User: The target is a bacterial DUF488 domain-containing protein.

Target sequence: MAISLFTIGYTQSTAERFFSRLTDAGVATLIDIRVSNRSQLAGFAKMPDLAFFLERVSGIAYRYEELLAPPLEVMRAYRAKELSYPAYADTYRGLLIERGAAEKLNPAAFDRGCLLCSEAKPDTCHRKLAVEHLSERWGDEVVIGHL

Starting minibinder: ETYTVTIDYEDDEDDPSGTATLTDSDGNSYEYKALLFPDEDGDYINALAARIDEDGNVHFLNVILKKGEKTGTVTKLN

Predicted structure:
Amino acid sequence: MAISLFTIGYTQSTAERFFSRLTDAGVATLIDIRVSNRSQLAGFAKMPDLAFFLERVSGIAYRYEELLAPPLEVMRAYRAKELSYPAYADTYRGLLIERGAAEKLNPAAFDRGCLLCSEAKPDTCHRKLAVEHLSERWGDEVVIGHL
Amino acid sequence: ETYTVTIDYEDDEDDPSGTATLTDSDGNSYEYKALLFPDEDGDYINALAARIDEDGNVHFLNVILKKGEKTGTVTKLN
Repeated sequence: MAISLFTIGYTQSTAERFFSRLTDAGVATLIDIRVSNRSQLAGFAKMPDLAFFLERVSGIAYRYEELLAPPLEVMRAYRAKELSYPAYADTYRGLLIERGAAEKLNPAAFDRGCLLCSEAKPDTCHRKLAVEHLSERWGDEVVIGHL
Repeated sequence: ETYTVTIDYEDDEDDPSGTATLTDSDGNSYEYKALLFPDEDGDYINALAARIDEDGNVHFLNVILKKGEKTGTVTKLN
């Protein structure tokens, strides 16, 4: 069975543009893969606000997927330009393999899903690396759309 | 109608949310949940704010504020 898997970023966007891109694509579930701040789990506790807006504005479900999130220290080094994109990408891909992410995650649960991260464009964002990794491991039945 | 909006938010690139207090021209204050959409290269934050009234109706605002400031301009969306 083919699945449709999307990605989206929210910076350099308006609320109207963000939600309309999700609804126009037919996204059923927004899957948050942004970095987890393990020392301050307040970020996870605040994710109900995004879930609230997703439901009330668009009827879209929300969940967080830690297996696809980069570690905080790696993301901070990349954002501080202490880590190049190729080095970041190698680290992130290696982490997905080490975690067994593609093997542990159910492809059917990602159909009409959209991976969320902060960056405006996917070109240097882990959301692109994640969908490429999942598509490679799950096979040719994954249709990728960057929103 | 113009409103004074104060947004209390955390400067967290990975969780841009907060609360907004909207005070109308009569001095009445309302608390909203806010979802922030910062412009990485610009000076402003676009925010979507919402509250639920006693009847269950959701009230949406668009708020634009300058980064580092806690007051901004408000547009009612509904």

Advisor: All structures and outcomes here are computational predictions, assessed at the binding interface, rather than measurements.

User: What do the binder substitutions Phe37→Val, in strand 3, and Glu40→Lys, in a loop, do?

Advisor: This mutant is predicted to bind far more weakly than the start and cannot be placed reliably. Phe37 lay against target Tyr10, Ser13, Thr14, Ala15 and Phe18, while Glu40 hydrogen-bonded to target Thr11. Valine may be too small for that patch, though the charge reversal could also matter.

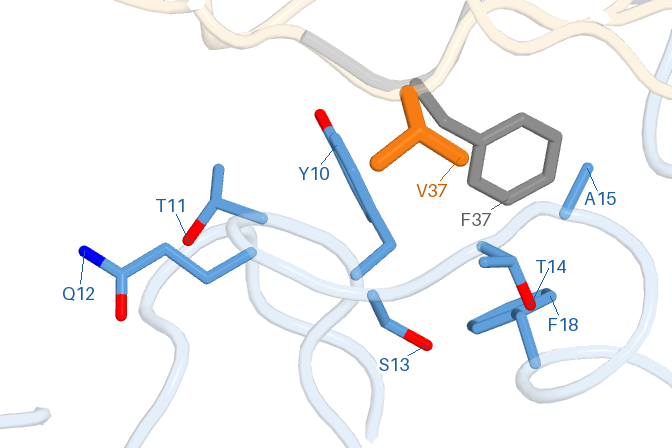
Binder Phe37→Val, old side chain gray and new orange, with target residues including Tyr10 and Phe18 in blue. In every panel, a dashed line is a polar contact in that particular model; a bond that most other predictions lack is treated as absent in the text.

User: What about Ser17→Tyr in a loop with Leu48→Val in strand 4?

Advisor: Predicted binding is much weaker, so the start remains the best design so far. Ser17 only grazed the target, whereas Leu48 met its hydrophobic Ala15, Phe19 and Phe53. Shortening the leucine could leave a gap, but the new arrangement is too uncertain to tell.

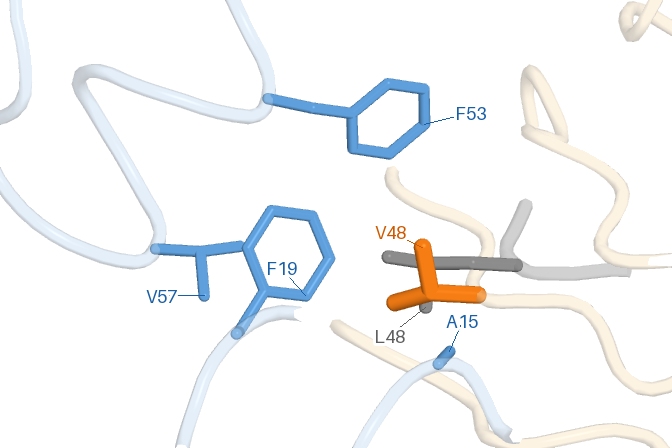
Binder Leu48→Val beside target Ala15, Phe19 and Phe53.

User: And Glu13→Pro in a loop with Ile52→Glu in strand 4?

Advisor: The pair is predicted to bind more tightly, and both are carried forward. Position 13 gives up backbone hydrogen bonds to target Tyr10 and Ser118 and a salt bridge to Arg79. Position 52 trades packing against target Phe52 for a salt bridge with Arg56. That new charge pair or a stiffer loop might outweigh the losses.

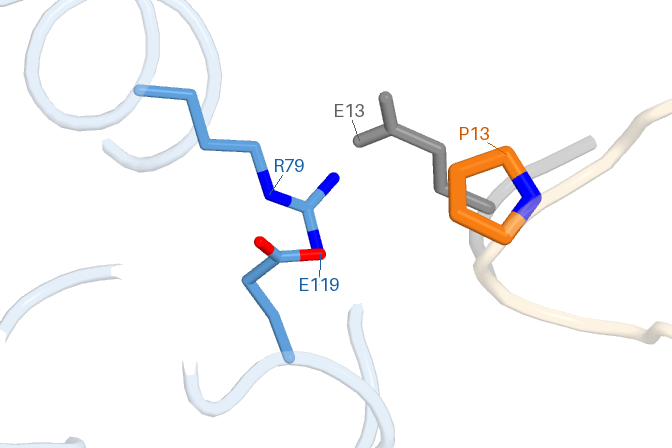
Binder Glu13→Pro near target Arg79 and Glu119.

User: How does Leu35→Phe, in strand 3, fare on top of those?

Advisor: Tighter binding is predicted, making this the best design so far. The ring keeps leucine's contacts with target Asp49, Leu50 and Phe53 and exchanges Phe19 for Tyr10, plausibly suiting these aromatic surroundings. Elsewhere, binder Pro13 gains a backbone hydrogen bond to target Tyr10 and contact with Arg79, while binder Glu52 loses its salt bridge.

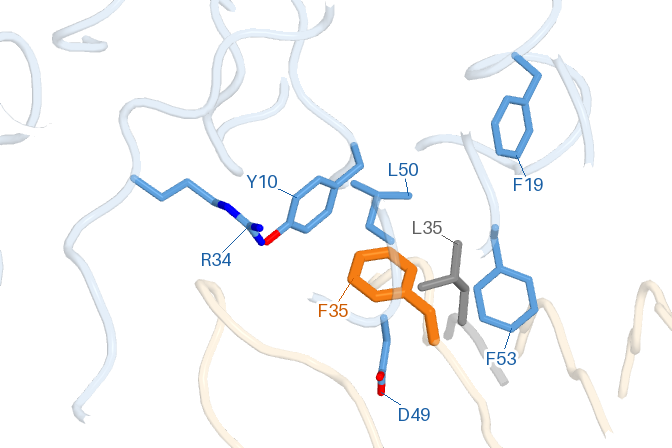
Binder Leu35→Phe among target Tyr10, Leu50 and Phe53.

User: What happens with Gly18→Tyr in a loop and Val58→Tyr in strand 5?

Advisor: The mutant is expected to bind far more weakly and is dropped. Both original residues were peripheral. Tyr18 finds no stable partner, and although Tyr58 meets target Phe52, binder Asp14 loses its hold on target Arg34. Replacing a flexible glycine may distort that binder loop.

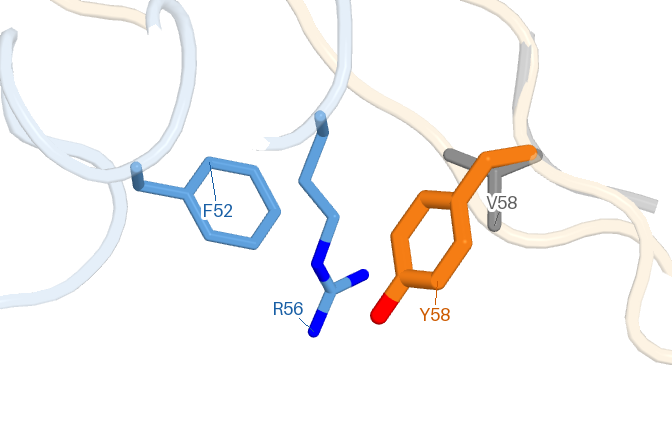
Binder Val58→Tyr near target Phe52 and Arg56, with the old binder overlaid on the new pose.

User: Suppose Ser17→Tyr comes with Lys33→Leu in strand 3?

Advisor: Modelled binding weakens sharply, so neither stays. Tyr17 touches target Asp49, as serine did. Leu33 rests against target Met47 and cannot form lysine's salt bridge to Asp49. The lost charge may matter, but the tyrosine could share the blame.

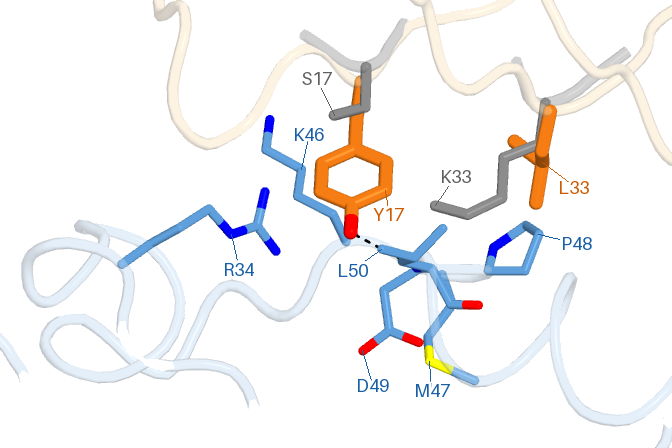
Binder Lys33→Leu and Ser17→Tyr around target Met47 and Asp49.

User: What of Lys33→Asn with Phe35→Tyr?

Advisor: These are predicted to bind much more weakly than the best design so far. Asn33 contacts target Met47 and Pro48 in place of the Asp49 salt bridge. Tyr35 hydrogen-bonds to target Tyr10 and Arg34 but retains packing only with Leu50. The new polar bonds apparently do not repay what is lost.

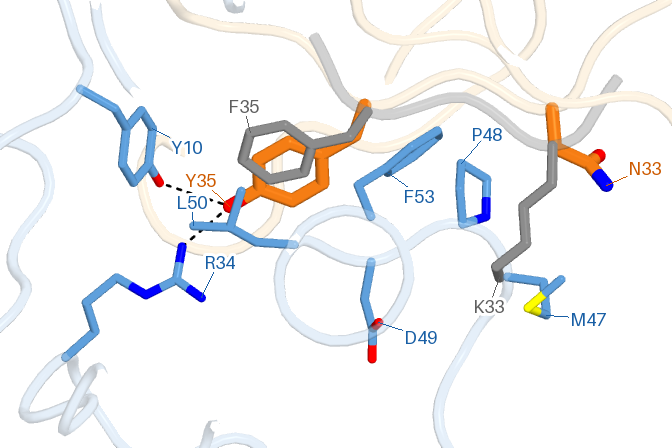
Binder Phe35→Tyr and Lys33→Asn with target Tyr10, Arg34 and Asp49.

User: How about Phe37→Ile with Asn46→Glu in strand 4?

Advisor: Far weaker binding is predicted, with no dependable bound structure. Phe37 covered target Tyr10, Thr14, Ala15 and Phe18, and Asn46 hydrogen-bonded to the backbone of target Ala15. Isoleucine lacks the broad ring, and glutamate is longer and charged, so either could spoil the fit.

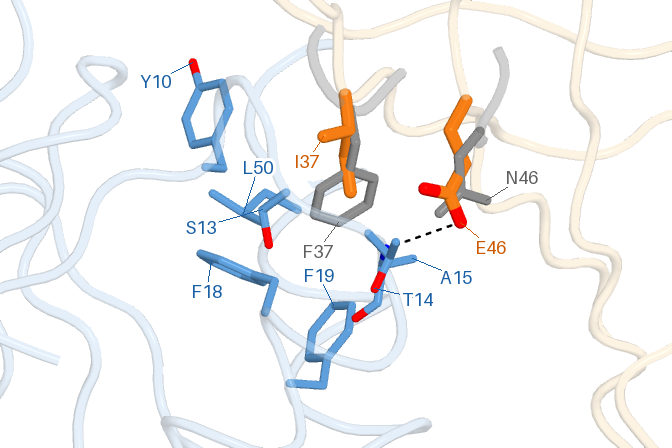
Binder Phe37→Ile and Asn46→Glu near target Tyr10, Ala15 and Phe18.

User: And Asp14→Arg in a loop with Asn62→Phe in strand 5?

Advisor: This mutant is predicted to bind far more weakly, and its placement is unresolved. Asp14 made a salt bridge with target Arg79 and a backbone hydrogen bond to Arg34, while Asn62 hardly reached the target. Another arginine beside those positive charges would probably be repelled.

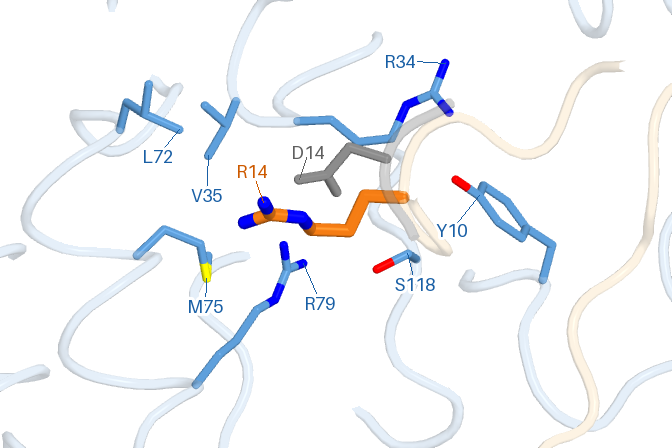
Binder Asp14→Arg near target Arg34 and Arg79, with the mutant overlaid on the earlier design's pose.

User: What do Phe35→Ile and Leu48→Phe do together?

Advisor: They greatly weaken predicted binding, leaving no trustworthy pose. Both original side chains leaned on target Phe53. The replacements are still hydrophobic, which suggests that the shape of each side chain matters too.

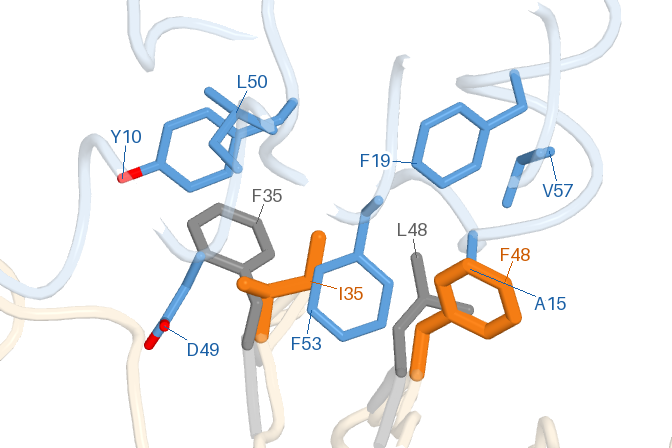
Binder Leu48→Phe and Phe35→Ile beside target Tyr10, Phe19 and Phe53.

User: What about the loop substitution Pro16→Asp alone?

Advisor: It is predicted to bind much more weakly, so proline stays. Pro16 sat against target Tyr10, and the mutant's contacts cannot be read with confidence. Aspartate may both loosen the loop and put a charge where a nonpolar ring fitted.

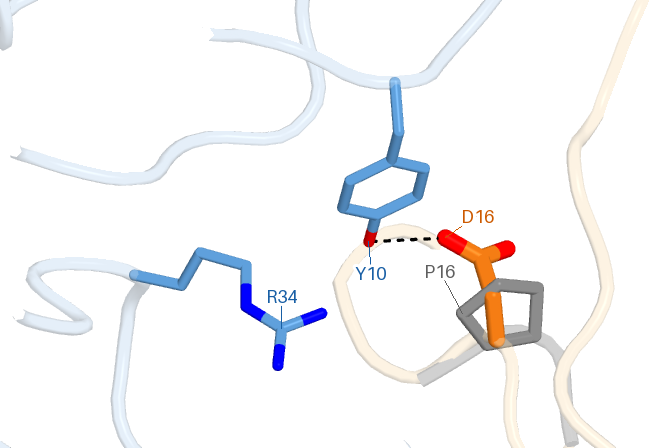
Binder Pro16→Asp beside target Tyr10 and Arg34.

User: And Phe37→Val with Phe60→Tyr in strand 5?

Advisor: Binding is computed to be far weaker, without a credible docked arrangement. Phe60 contacted target Phe52, Phe53 and Arg56, where an added hydroxyl might interfere. Still, losing the Phe37 ring beside target Tyr10 and Phe18 is a feature shared with earlier weakened mutants.

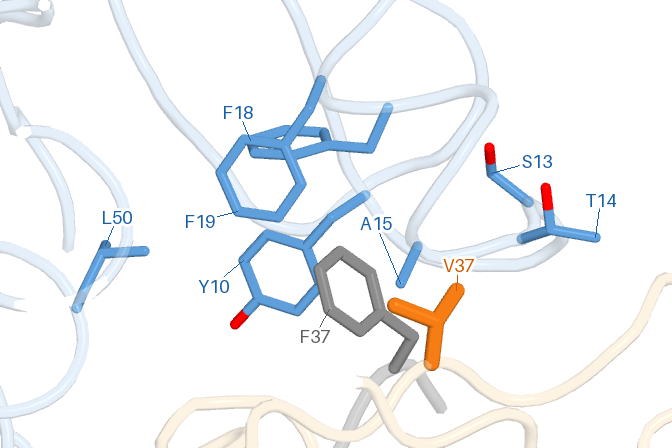
Binder Phe37→Val near target Tyr10, Ala15 and Phe18.

User: How do Glu40→Pro and Phe60→Val fare?

Advisor: This mutant is predicted to bind more tightly and becomes the best design so far. Glu40 had no lasting contact by this stage, and Pro40 just brushes target Thr11. Val60 keeps target Phe53 but gives up Phe52 and Arg56. The contacts do not explain the gain, though proline may steady the loop and valine generally suits strands.

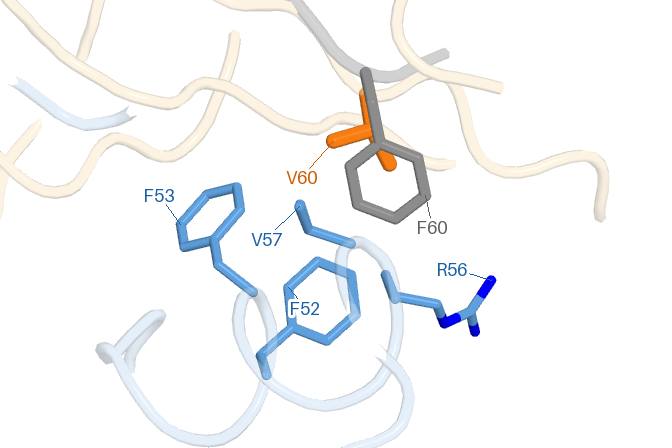
Binder Phe60→Val beside target Phe52, Phe53 and Arg56.

User: What does Asp12→Glu, in a loop, do?

Advisor: Predicted binding is essentially unchanged, and Asp12 is retained. Neither side chain engages the target consistently, so extra length with the same charge probably matters little.

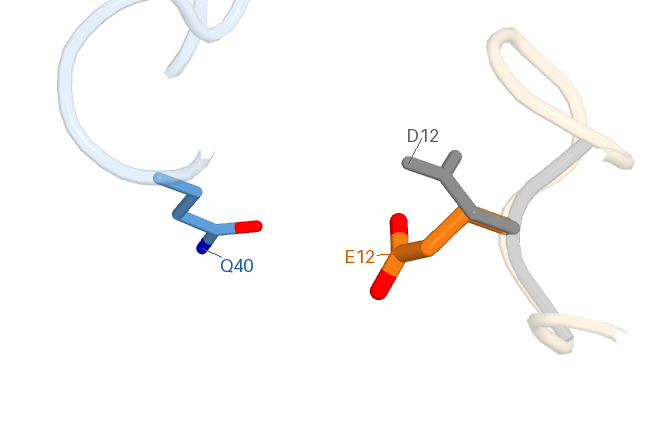
Binder Asp12→Glu with target Gln40.

User: What about Pro38→Lys in a loop with Asn46→Asp?

Advisor: The pair is predicted to bind far more weakly. Pro38 rested on target Tyr10 and shared a backbone-to-backbone hydrogen bond with Gln12, whereas lysine only skims them. Asp46 keeps the bond to target Ala15, but the binder shifts, and its Pro13 and Asp14 lose their backbone hydrogen bonds. Proline's rigidity may help keep the interface aligned.

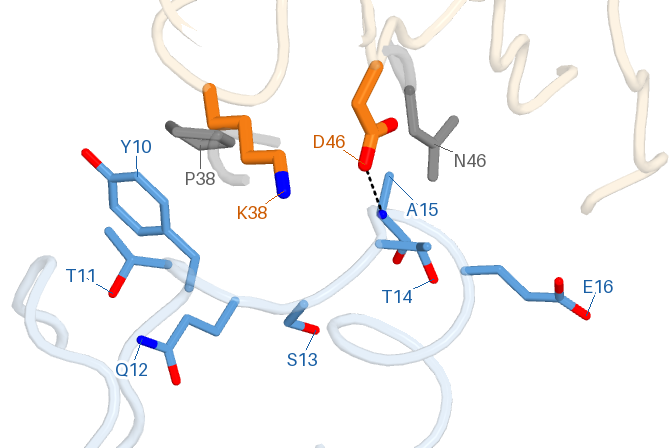
Binder Pro38→Lys and Asn46→Asp along target Tyr10 through Glu16.

User: And Phe35→Ile with Pro38→Ala?

Advisor: Much weaker binding is expected. Ile35 still reaches target Leu50 and Phe53, and Ala38 makes its backbone bond with target Ser13 instead of Gln12. Both positions lose their packing against target Tyr10, a plausible cause of the decline.

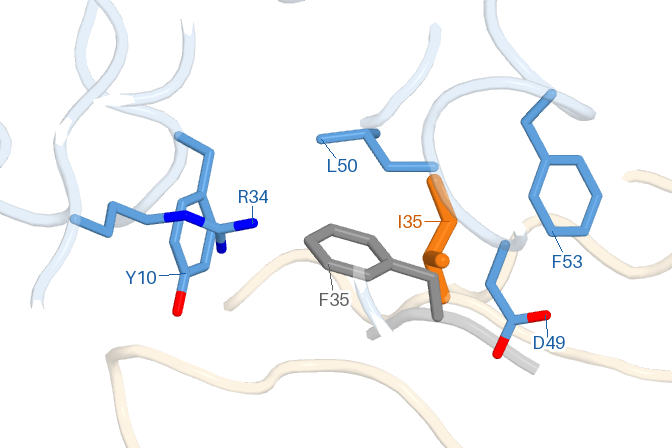
Binder Phe35→Ile among target Tyr10, Leu50 and Phe53.

User: What happens with Ala34→Ile and Phe37→Asn, both in strand 3?

Advisor: The prediction is far weaker binding, with no reliable complex. Ala34 scarcely met target Phe53, while Phe37 covered the patch around target Tyr10 and Phe18. A small polar amide seems a poor replacement there, although added bulk at 34 may contribute.

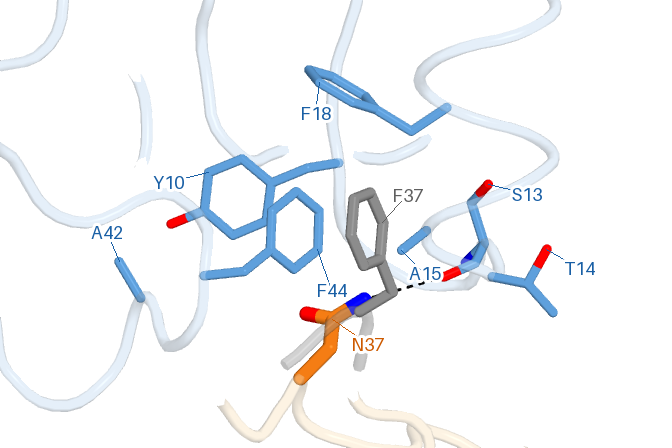
Binder Phe37→Asn near target Tyr10, Ala15 and Phe18.

User: How about Asp14→Val with Lys33→Arg?

Advisor: This mutant is predicted to bind much more weakly. Val14 makes backbone hydrogen bonds to target Arg34 and Tyr10 but loses the Arg79 salt bridge. Lys33, by now only grazing target Phe53, becomes an arginine lying against target Met47. Backbone bonding seemingly cannot replace the negative charge.

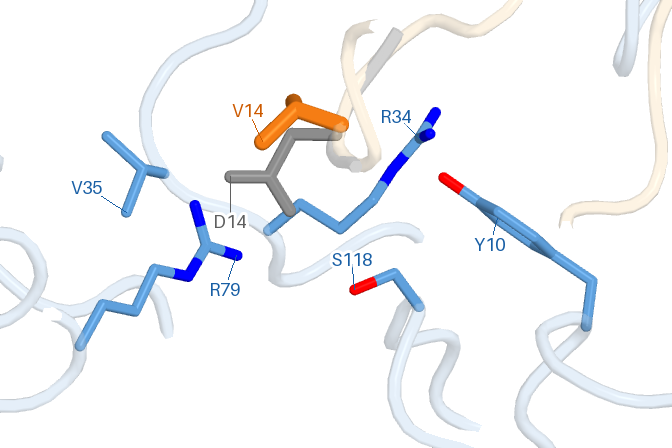
Binder Asp14→Val with target Tyr10, Arg34 and Arg79.

User: And Asp14→Tyr with Asn62→Met?

Advisor: Modelled binding is far weaker, and neither is kept. Tyr14 lies against target Arg79, without aspartate's salt bridge or its bond to Arg34. Met62 makes fuller contact with target Ala15, apparently too little to compensate.

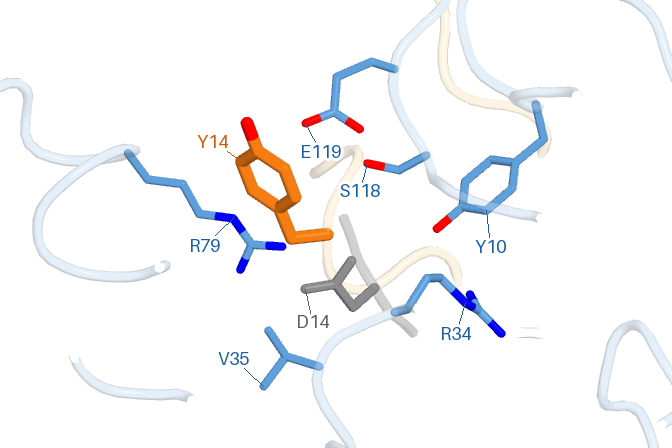
Binder Asp14→Tyr near target Arg34 and Arg79.

User: Which design is best overall?

Advisor: The one carrying Glu13→Pro, Leu35→Phe, Glu40→Pro, Ile52→Glu and Phe60→Val. It is predicted to bind far more tightly than the start, with a confidently modelled interface.

Its sequence: ETYTVTIDYEDDPDDPSGTATLTDSDGNSYEYKAFLFPDPDGDYINALAAREDEDGNVHVLNVILKKGEKTGTVTKLN

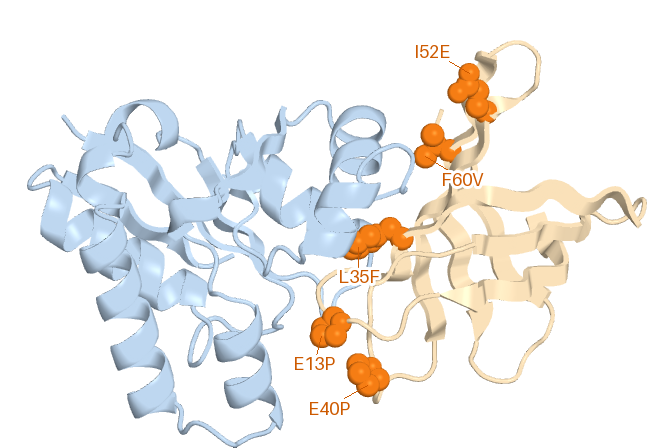
The final complex, with the target pale blue, the binder pale orange and side chains changed from the start as orange spheres.

User: What does this target want from a binder?

Advisor: The predictions favor rings around target Tyr10, supplied by binder Phe35, Phe37, Pro16 and Pro38. Single substitutions support Phe35 and Pro16, while the evidence for the others comes from pairs. They also favor aspartate at binder position 14, facing target Arg34 and Arg79, beside Pro13.

Target Phe52 and Phe53, on a helix, are covered by modest hydrophobic side chains from binder Leu48, Ala50, Val58 and Val60, and binder Asn46 offers a hydrogen bond to the backbone of target Ala15. Binder Pro40 and Glu52 make no firm final contact, so their individual value is uncertain.

The predictions argue against replacing the binder's phenylalanines at 35 and 37, even with other hydrophobic residues, removing its negative charge at 14, or giving up its prolines at 16 and 38. More tentatively, they disfavor resizing Leu48, replacing Lys33, or putting tyrosine at 17 or 18.